The DUF1292 domain-containing protein from Halobacteria offers a binder a strongly acidic site. Its strands and loops carry many carboxylates, which are costly to take out of water, interspersed with small nonpolar patches. The problem is to cover this mixed surface with a helical minibinder of 93 residues.

Target sequence: MATDDPTIGDVTFDELESVDQYEATFTGALDGDEVTLTYTLESAVAPEEDEAVYVPGDAELDQVLIQADSYEFETDDRETVRFSGTDDDGDDLFLTYVFAEAEDADENQVGLDVDA

Starting binder: MSEKRKARRLFVFMRIIARFAKGASPELYERMKRSFLKMYEENREDVKRALRENPELVKYVASKEGYEAIMEHPGNLDEAFEAFFEKIEELRR

The predicted pose of the binder on its target:
């Protein structure tokens, strides 16, 4: 009967709820039920600084300013989303987040598959 | 931050390491490993409790090396993470 899990693509995305140097959180609906989708930072790249790469927890990201309205999903399955931002020196950063989980309104995990 | 989110963040980071570390420079790899271990050390008991209460969280590991390490050391994340880095470092050789 229920042999396939829903996918990220089955979610109707509503809006970005929050983003910081660790996570980006979106709200949406799955079959009319509210869900919250959390993406976790994979890396940040500073293209104008010899393409320096920063990882989660690097101190260089402590003061990052992230443009909340800049996000773009990098893949059709929406597994990966990128934001634009700047470090504390004002240099450009591109921050890439990868899908981590979805939760319902009671913070119970909602299983989403990323398979096409 | 809830203990489930701490564990998820750490397991996703483990997945990221498996994707990047094979081709990363020695300097980048050492930074990834150090950052991961610091994150685990700061949240050790919360992460262990979260996994114990929510075994399904292991799905966020999503890498061969990570799954093997955790399955080889059930109930012992300290040893599992040591084994994970040994597996990754073997592939980097």
């Amino acid at each position: 009967m229920a042999t396939d899990d829903p996918t990220i693509g089955d979610v109707t995305f509503d809006e970005l709820e929050s983003v910081d140097q660790y996570e980006a959180t979106f709200t949406g609906a799955l079959d009319g039920d509210e869900v919250t989708l959390t993406y976790t930072l994979e890396s940040a790249v500073a293209p104008e600084e010899d393409e320096a790469v920063y990882v989660p927890g690097d101190a260089e990201l402590d003061q990052v300013l992230i443009q909340a309205d800049s996000y773009e999903f990098e893949t059709d399955d929406r597994e990966t989303v990128r934001f634009s931002g700047t470090d504390d020196d004002g240099d450009d950063l591109f921050l890439t987040y990868v899908f981590a989980e979805a939760e319902d309104a009671d913070e119970n995990q909602v299983g989403l598959d990323v398979d096409a | 931050m809830s203990e489930k989110r701490k564990a998820r963040r750490l397991f996703v980071f483990m997945r990221i390491i498996a994707r990047f570390a094979k081709g990363a420079s020695p300097e980048l790899y050492e930074r990834m490993k150090r950052s991961f271990l610091k994150m685990y050390e700061e949240n050790r008991e919360d992460v262990k409790r979260a996994l114990r209460e929510n075994p399904e969280l292991v799905k966020y590991v999503a890498s061969k090396e990570g799954y093997e390490a955790i399955m080889e050391h059930p109930g012992n994340l300290d040893e599992a993470f040591e084994a994970f880095f040994e597996k990754i470092e073997e592939l980097r050789r």

Every structure and effect described here comes from computational prediction, not measurement. In the starting model, binder helix 1 lies across the target's strands, helix 2 meets the target loop from Val53 to Asp58, and helix 3 reaches target Ala100, Glu101 and Gln109. Each round modifies the running best, initially this starting design.

Round 1 changes Arg8 to Gln, Val12 to Met and Phe13 to Met, all in helix 1. The variant, set against the running best, is a weaker predicted binder. Originally, binder Arg8 forms salt bridges with target Glu23 and Glu101, Val12 rests on target Thr40 and Ala100, and Phe13 covers target Pro56. The variant cannot be placed reliably on the target, so its contacts offer no explanation. It is set aside.

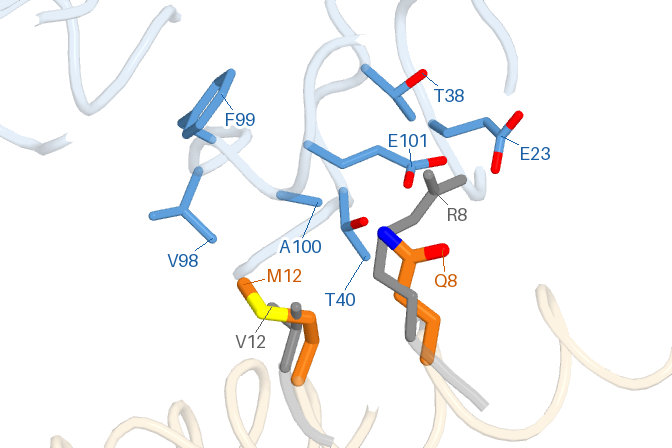
Arg8 to Gln and Val12 to Met near target Glu23, Thr40, Ala100 and Glu101, with old side chains gray, new ones orange and target residues blue. Here and below, any dashes link polar atoms that lie close in one sampled model; the text follows the consensus of the predictions, so the two can differ.

Round 2 changes Leu57 to His in helix 3. Predicted affinity rises far above the running best. The leucine only grazes target Gln109, whereas the histidine hydrogen-bonds to target Glu101. Elsewhere, binder Met1 gains contact with target Tyr22, Lys4 with target Glu103, and Val61 with target Glu101. In this background, the benefit may come from both the new polar bond and the wider adjustment around it. His57 is carried forward.

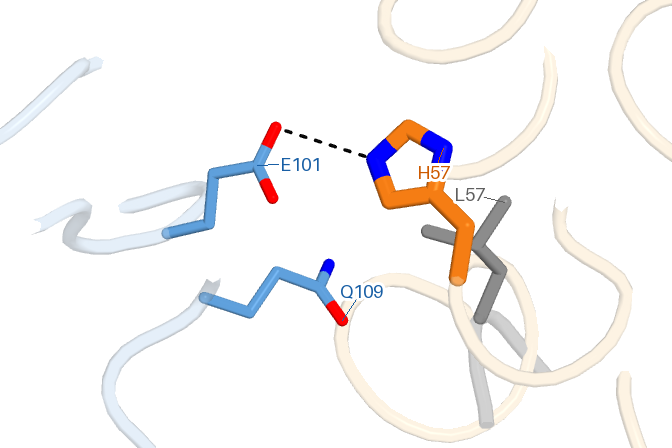
Leu57 to His beside target Glu101 and Gln109.

Round 3 brings Lys4 to Arg, Arg9 to Gln and Arg19 to Tyr in helix 1, and modelled binding gets worse. Arg4 preserves the salt bridge to target Glu103. Gln9, however, loosens the contact with target Tyr22, and Tyr19 gives up salt bridges to target Glu42 and Glu79. Removing positive charge beside those acids is a plausible cost, though no substitution is isolated. None is kept.

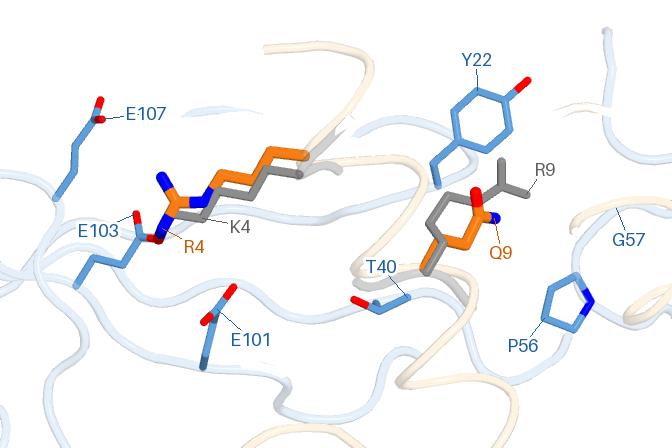
Lys4 to Arg and Arg9 to Gln, with target Tyr22, Thr40 and Glu103.

In round 4, the combination of Met1 to Asp, Arg8 to Met and Arg15 to Ala appears to compromise predicted binding severely. At the binder's tip, Asp1 leaves target Tyr22. Along helix 1, Met8 holds none of the arginine's contacts, including its pairing with target Glu23 and Glu101, and Ala15 loses the hydrogen bond to the backbone of target Phe99. Lost polar anchoring probably contributes. The running best stands.

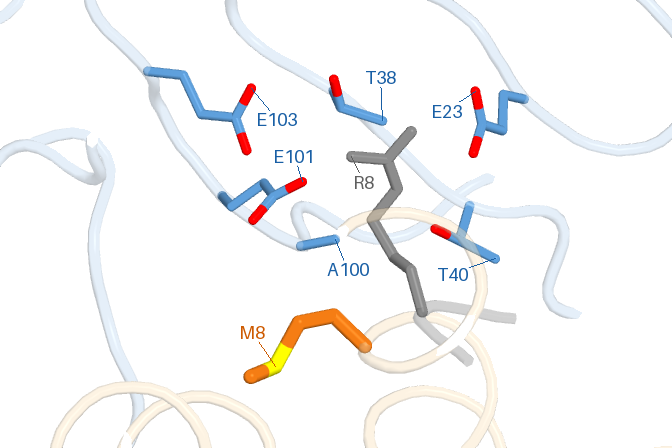
Arg8 to Met among target Glu23, Thr38, Ala100 and Glu101.

Round 5 changes Phe20 to Arg in helix 1, Asn54 to Arg in a loop and Val61 to Leu in helix 3. Against the running best, this is a stronger predicted binder. Phe20 lay against target Glu42, while Arg20 hydrogen-bonds to target Ser43. Leu61 extends the valine's packing from target Glu101 to Ala100, and Arg54 finds no lasting partner. A cation near an acid and fuller packing could both help, although binder His57 loses its bond to target Glu101. All three substitutions are kept.

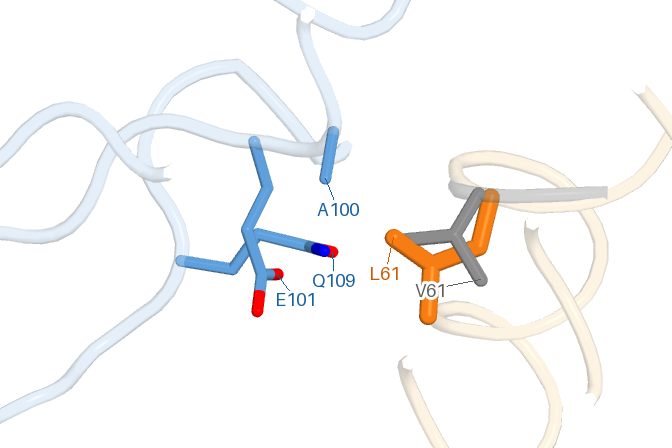
Val61 to Leu beside target Ala100, Glu101 and Gln109.

Round 6 changes Arg8 to Gln, Leu28 to Pro and Tyr60 to Leu. Computed affinity sinks far below the running best. Gln8 hydrogen-bonds to target Glu101 but cannot reproduce the arginine's salt bridges, which now include target Glu103. In helix 3, Leu60 gives up the tyrosine's hydrogen bond to target Asp5 and its packing against target Gln109 and Leu112. Proline may also distort helix 2. These possible costs cannot be separated, and the variant is dropped.

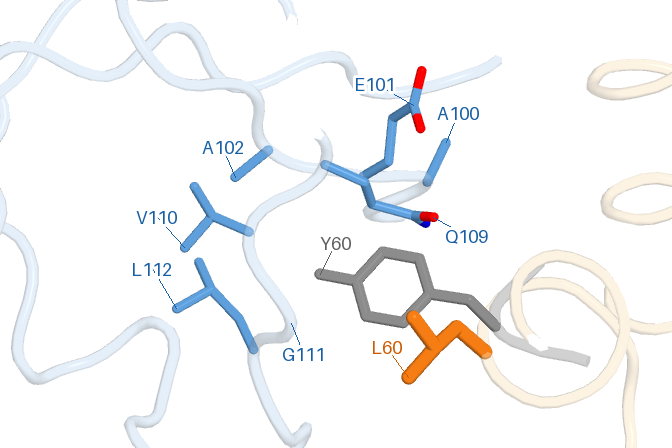
Tyr60 to Leu near target Gln109, Gly111 and Leu112.

With round 7, His57 to Leu, Leu61 to Gln and Pro74 to Tyr, modelled binding gets much worse. Leu57 only brushes target Gln109, where the histidine packed. Gln61 trades packing against target Ala100 and Glu101 for a hydrogen bond to the latter, perhaps a poor exchange over a nonpolar patch. Binder loop position 74 has no stable target contact in either form, and binder Arg8 loses target Thr38 and Glu103. Nothing is retained.

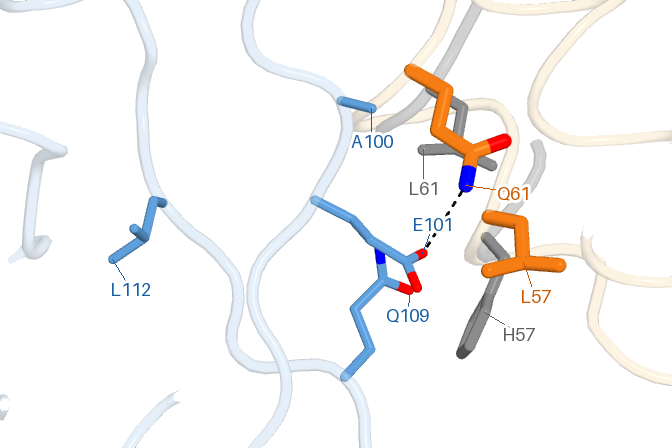
Leu61 to Gln and His57 to Leu, with target Ala100, Glu101 and Gln109.

In round 8, Phe13 to Met alone is predicted to compromise binding heavily. Both side chains sit against target Pro56, and binder Arg20 even gains a salt bridge to target Glu42, so the contacts do not explain the drop. One possibility is that a flat aromatic face fits the proline ring better than a flexible thioether does. Phe13 stays.

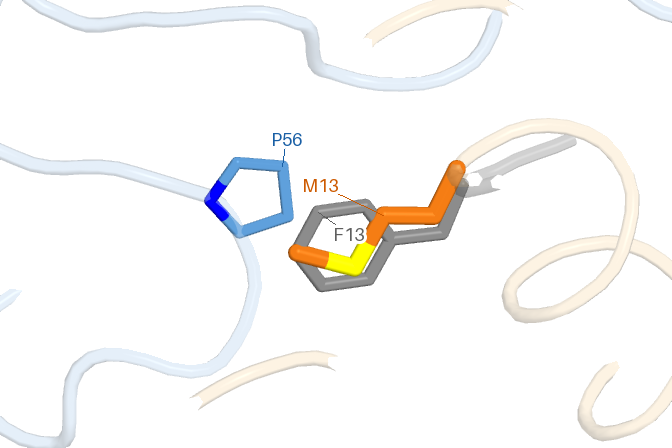
Phe13 to Met beside target Pro56.

Round 9 changes Arg9 to Glu and Ile16 to Tyr in helix 1, and Arg31 to Tyr in helix 2. The variant is expected to be a far weaker binder than the running best. Glu9 brings negative charge to an acidic surface and scarcely reaches target Tyr22. Tyr16 leaves target Val98 and spreads onto Ser43, Ala52 and Val55. Tyr31 replaces the salt bridge to target Asp58 with a hydrogen bond and releases the backbone of target Val53. The binder shifts position, possibly to accommodate the added bulk. The set is discarded.

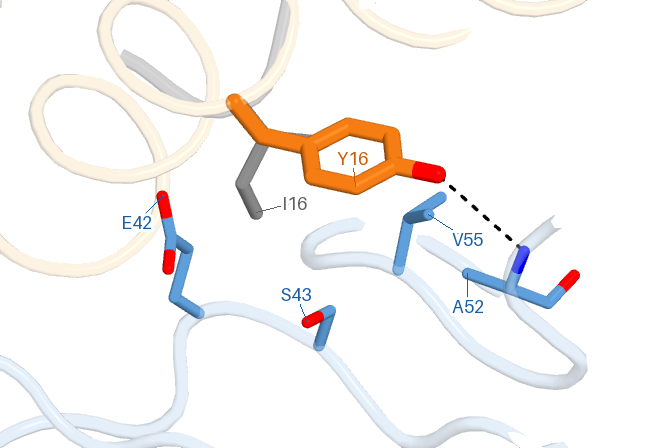
Ile16 to Tyr near target Glu42, Ser43, Ala52 and Val55, with the old binder laid onto the new pose.

Round 10 changes Arg5 to Lys and Arg9 to Leu in helix 1, and Ala69 to Ile in helix 4. Predicted affinity rises above the running best. Arg5 paired with target Glu23, whereas Lys5 pairs with target Asp20 and lies along Tyr22 and Glu23. Leu9 keeps target Tyr22 and adds Thr40, suggesting that nonpolar packing serves here without a charge. Ile69, like the alanine, makes no persistent target contact. The three advance together, their individual shares unknown.

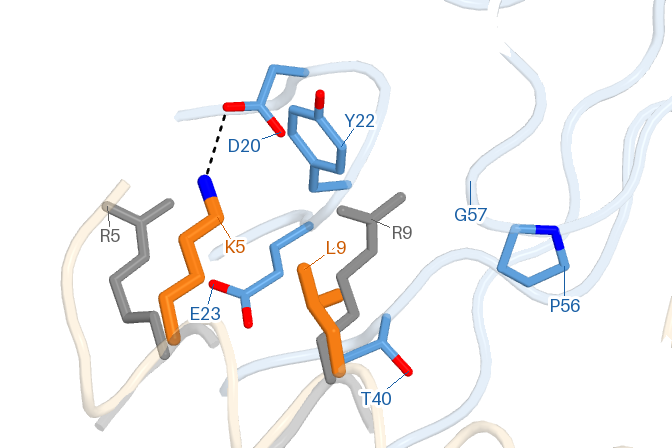
Arg9 to Leu and Arg5 to Lys, with target Asp20, Tyr22, Glu23 and Thr40.

When it comes to round 11, Lys4 to Asp, Arg8 to Met and Glu56 to Asp, computed binding gets much worse. Lys4 had bridged to target Glu103 and Glu107, and Arg8 to target Glu23, Glu101 and Glu103. Neither replacement holds on to the target. Binder position 56 in helix 3 only skims target Gln109 either way, so lost charge pairing is the likelier cause. The running best is unchanged.

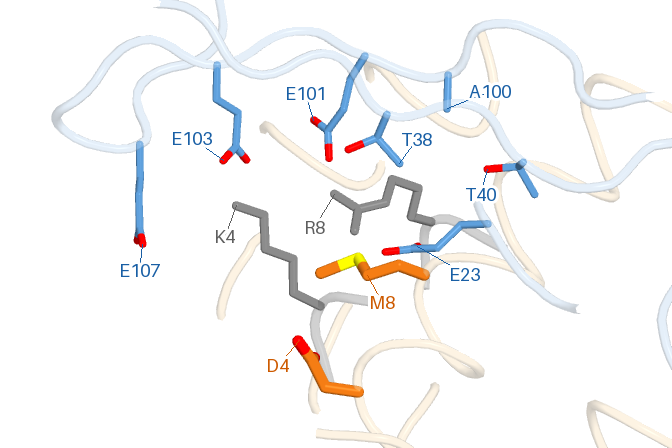
Arg8 to Met and Lys4 to Asp, with target Glu23, Glu101, Glu103 and Glu107.

In round 12, His57 to Leu alone appears neutral for predicted binding. The histidine's hydrogen bond to target Glu101, present again in the running best, and its packing against target Gln109 give way to glancing contacts. This reverses round 2 without undoing its large gain. The contacts do not say why, though substitutions adopted since may have made the histidine dispensable. His57 remains.

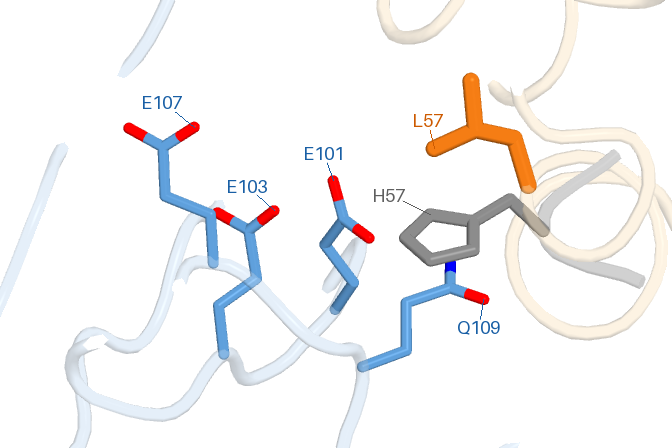
His57 to Leu near target Glu101 and Gln109.

Round 13 changes Ala24 to Tyr and Arg54 to His in loops, and Leu28 to Trp in helix 2. Set against the running best, the variant is a far weaker binder in the model. Trp28 lies on target Val53 and Val55, whereas the leucine lay on target Glu51. Tyr24 and His54 lose faint contacts with target Glu51 and Glu107, respectively. The backbone of binder Ser25 also loses its hydrogen bond to target Glu51, so the larger rings may disturb the local fit. None is adopted.

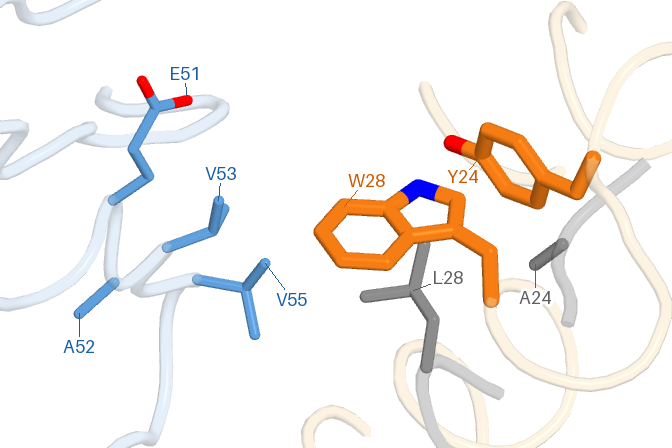
Leu28 to Trp and Ala24 to Tyr, with target Glu51, Val53 and Val55.

Round 14 changes Lys5 to Leu, His57 to Tyr and Leu61 to Val. Expected affinity sinks below the running best. Leu5 still touches target Glu23 but cannot pair with target Asp20. Tyr57 lacks the hydrogen bond to target Glu101, and the shorter Val61 no longer reaches target Ala100. These losses may add up. The running best holds.

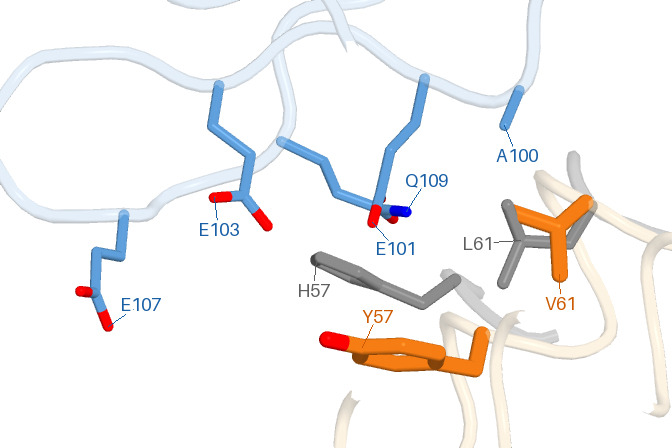
His57 to Tyr and Leu61 to Val, with target Ala100, Glu101 and Gln109.

For round 15, Val58 to Leu in helix 3, modelled binding stays about where it was. Neither side chain engages the target consistently, which fits a conservative exchange outside the interface. A new hydrogen bond from the backbone of binder His57 to target Gln109 brings no evident benefit. Val58 is retained.

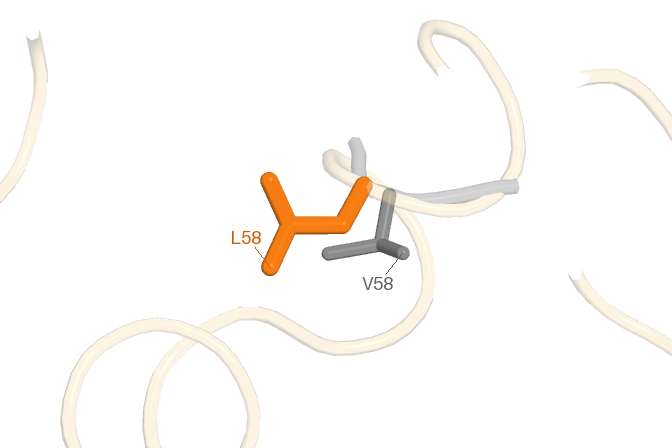
Val58 to Leu, with no target residue close enough to be drawn.

In round 16, the combination of Arg8 to His, Leu9 to Ile and Phe13 to Trp appears to compromise computed binding. Ile9 keeps target Tyr22 and Thr40, and Trp13 extends beyond target Pro56 to Tyr22 and Gly57. His8, shorter than arginine and mostly uncharged, loses the salt bridges to the target's glutamates. That loss may outweigh the added packing, although the tryptophan could carry its own cost. The variant is dropped.

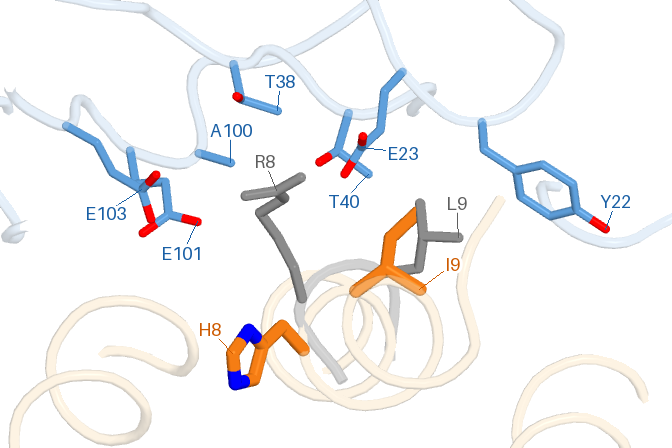
Arg8 to His and Leu9 to Ile, with target Tyr22, Glu23, Thr40 and Glu101.

The overall best is the round 10 design, predicted to bind far better than the start, with a confidently modelled interface. It carries Arg5 to Lys, Arg9 to Leu, Phe20 to Arg, Asn54 to Arg, Leu57 to His, Val61 to Leu and Ala69 to Ile.

Final binder: MSEKKKARLLFVFMRIIARRAKGASPELYERMKRSFLKMYEENREDVKRALRERPEHVKYLASKEGYEIIMEHPGNLDEAFEAFFEKIEELRR

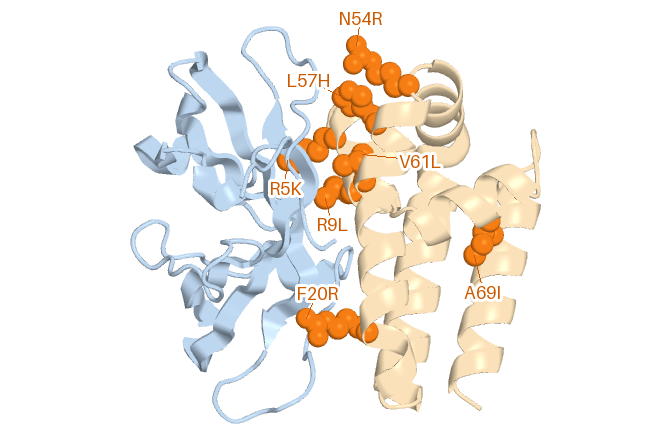
The final complex, with the target pale blue, the binder pale orange and side chains that differ from the start as orange spheres.

For this target, the predictions favor long, positively charged side chains along binder helix 1. Arg8 sits among target Glu23, Glu101 and Glu103, and every variant replacing it fares worse, though always alongside other substitutions. Lys4 pairs with target Glu103 and Glu107, Lys5 with target Asp20, Arg19 with target Glu79, and Arg20 with target Glu42. Arg15 bonds to the target backbone, as does Arg31 in helix 2, which also pairs with target Asp58.

Between the charges, the models favor nonpolar groups of fitting shape. The clearest case is Phe13 on target Pro56, where methionine alone is costly. Binder Leu9, Val12 and Ile16 cover the target around Thr40 and Val98, while binder Tyr60 and Leu61 close around target Glu101. Histidine at binder position 57 helps greatly in one background and matters little in another. On the less certain evidence of combined substitutions, the predictions advise against acids at binder positions 4 and 9, stripping helix 1 of its charge pairs, and bulky rings at binder positions 16, 24 and 28, even where they add contacts.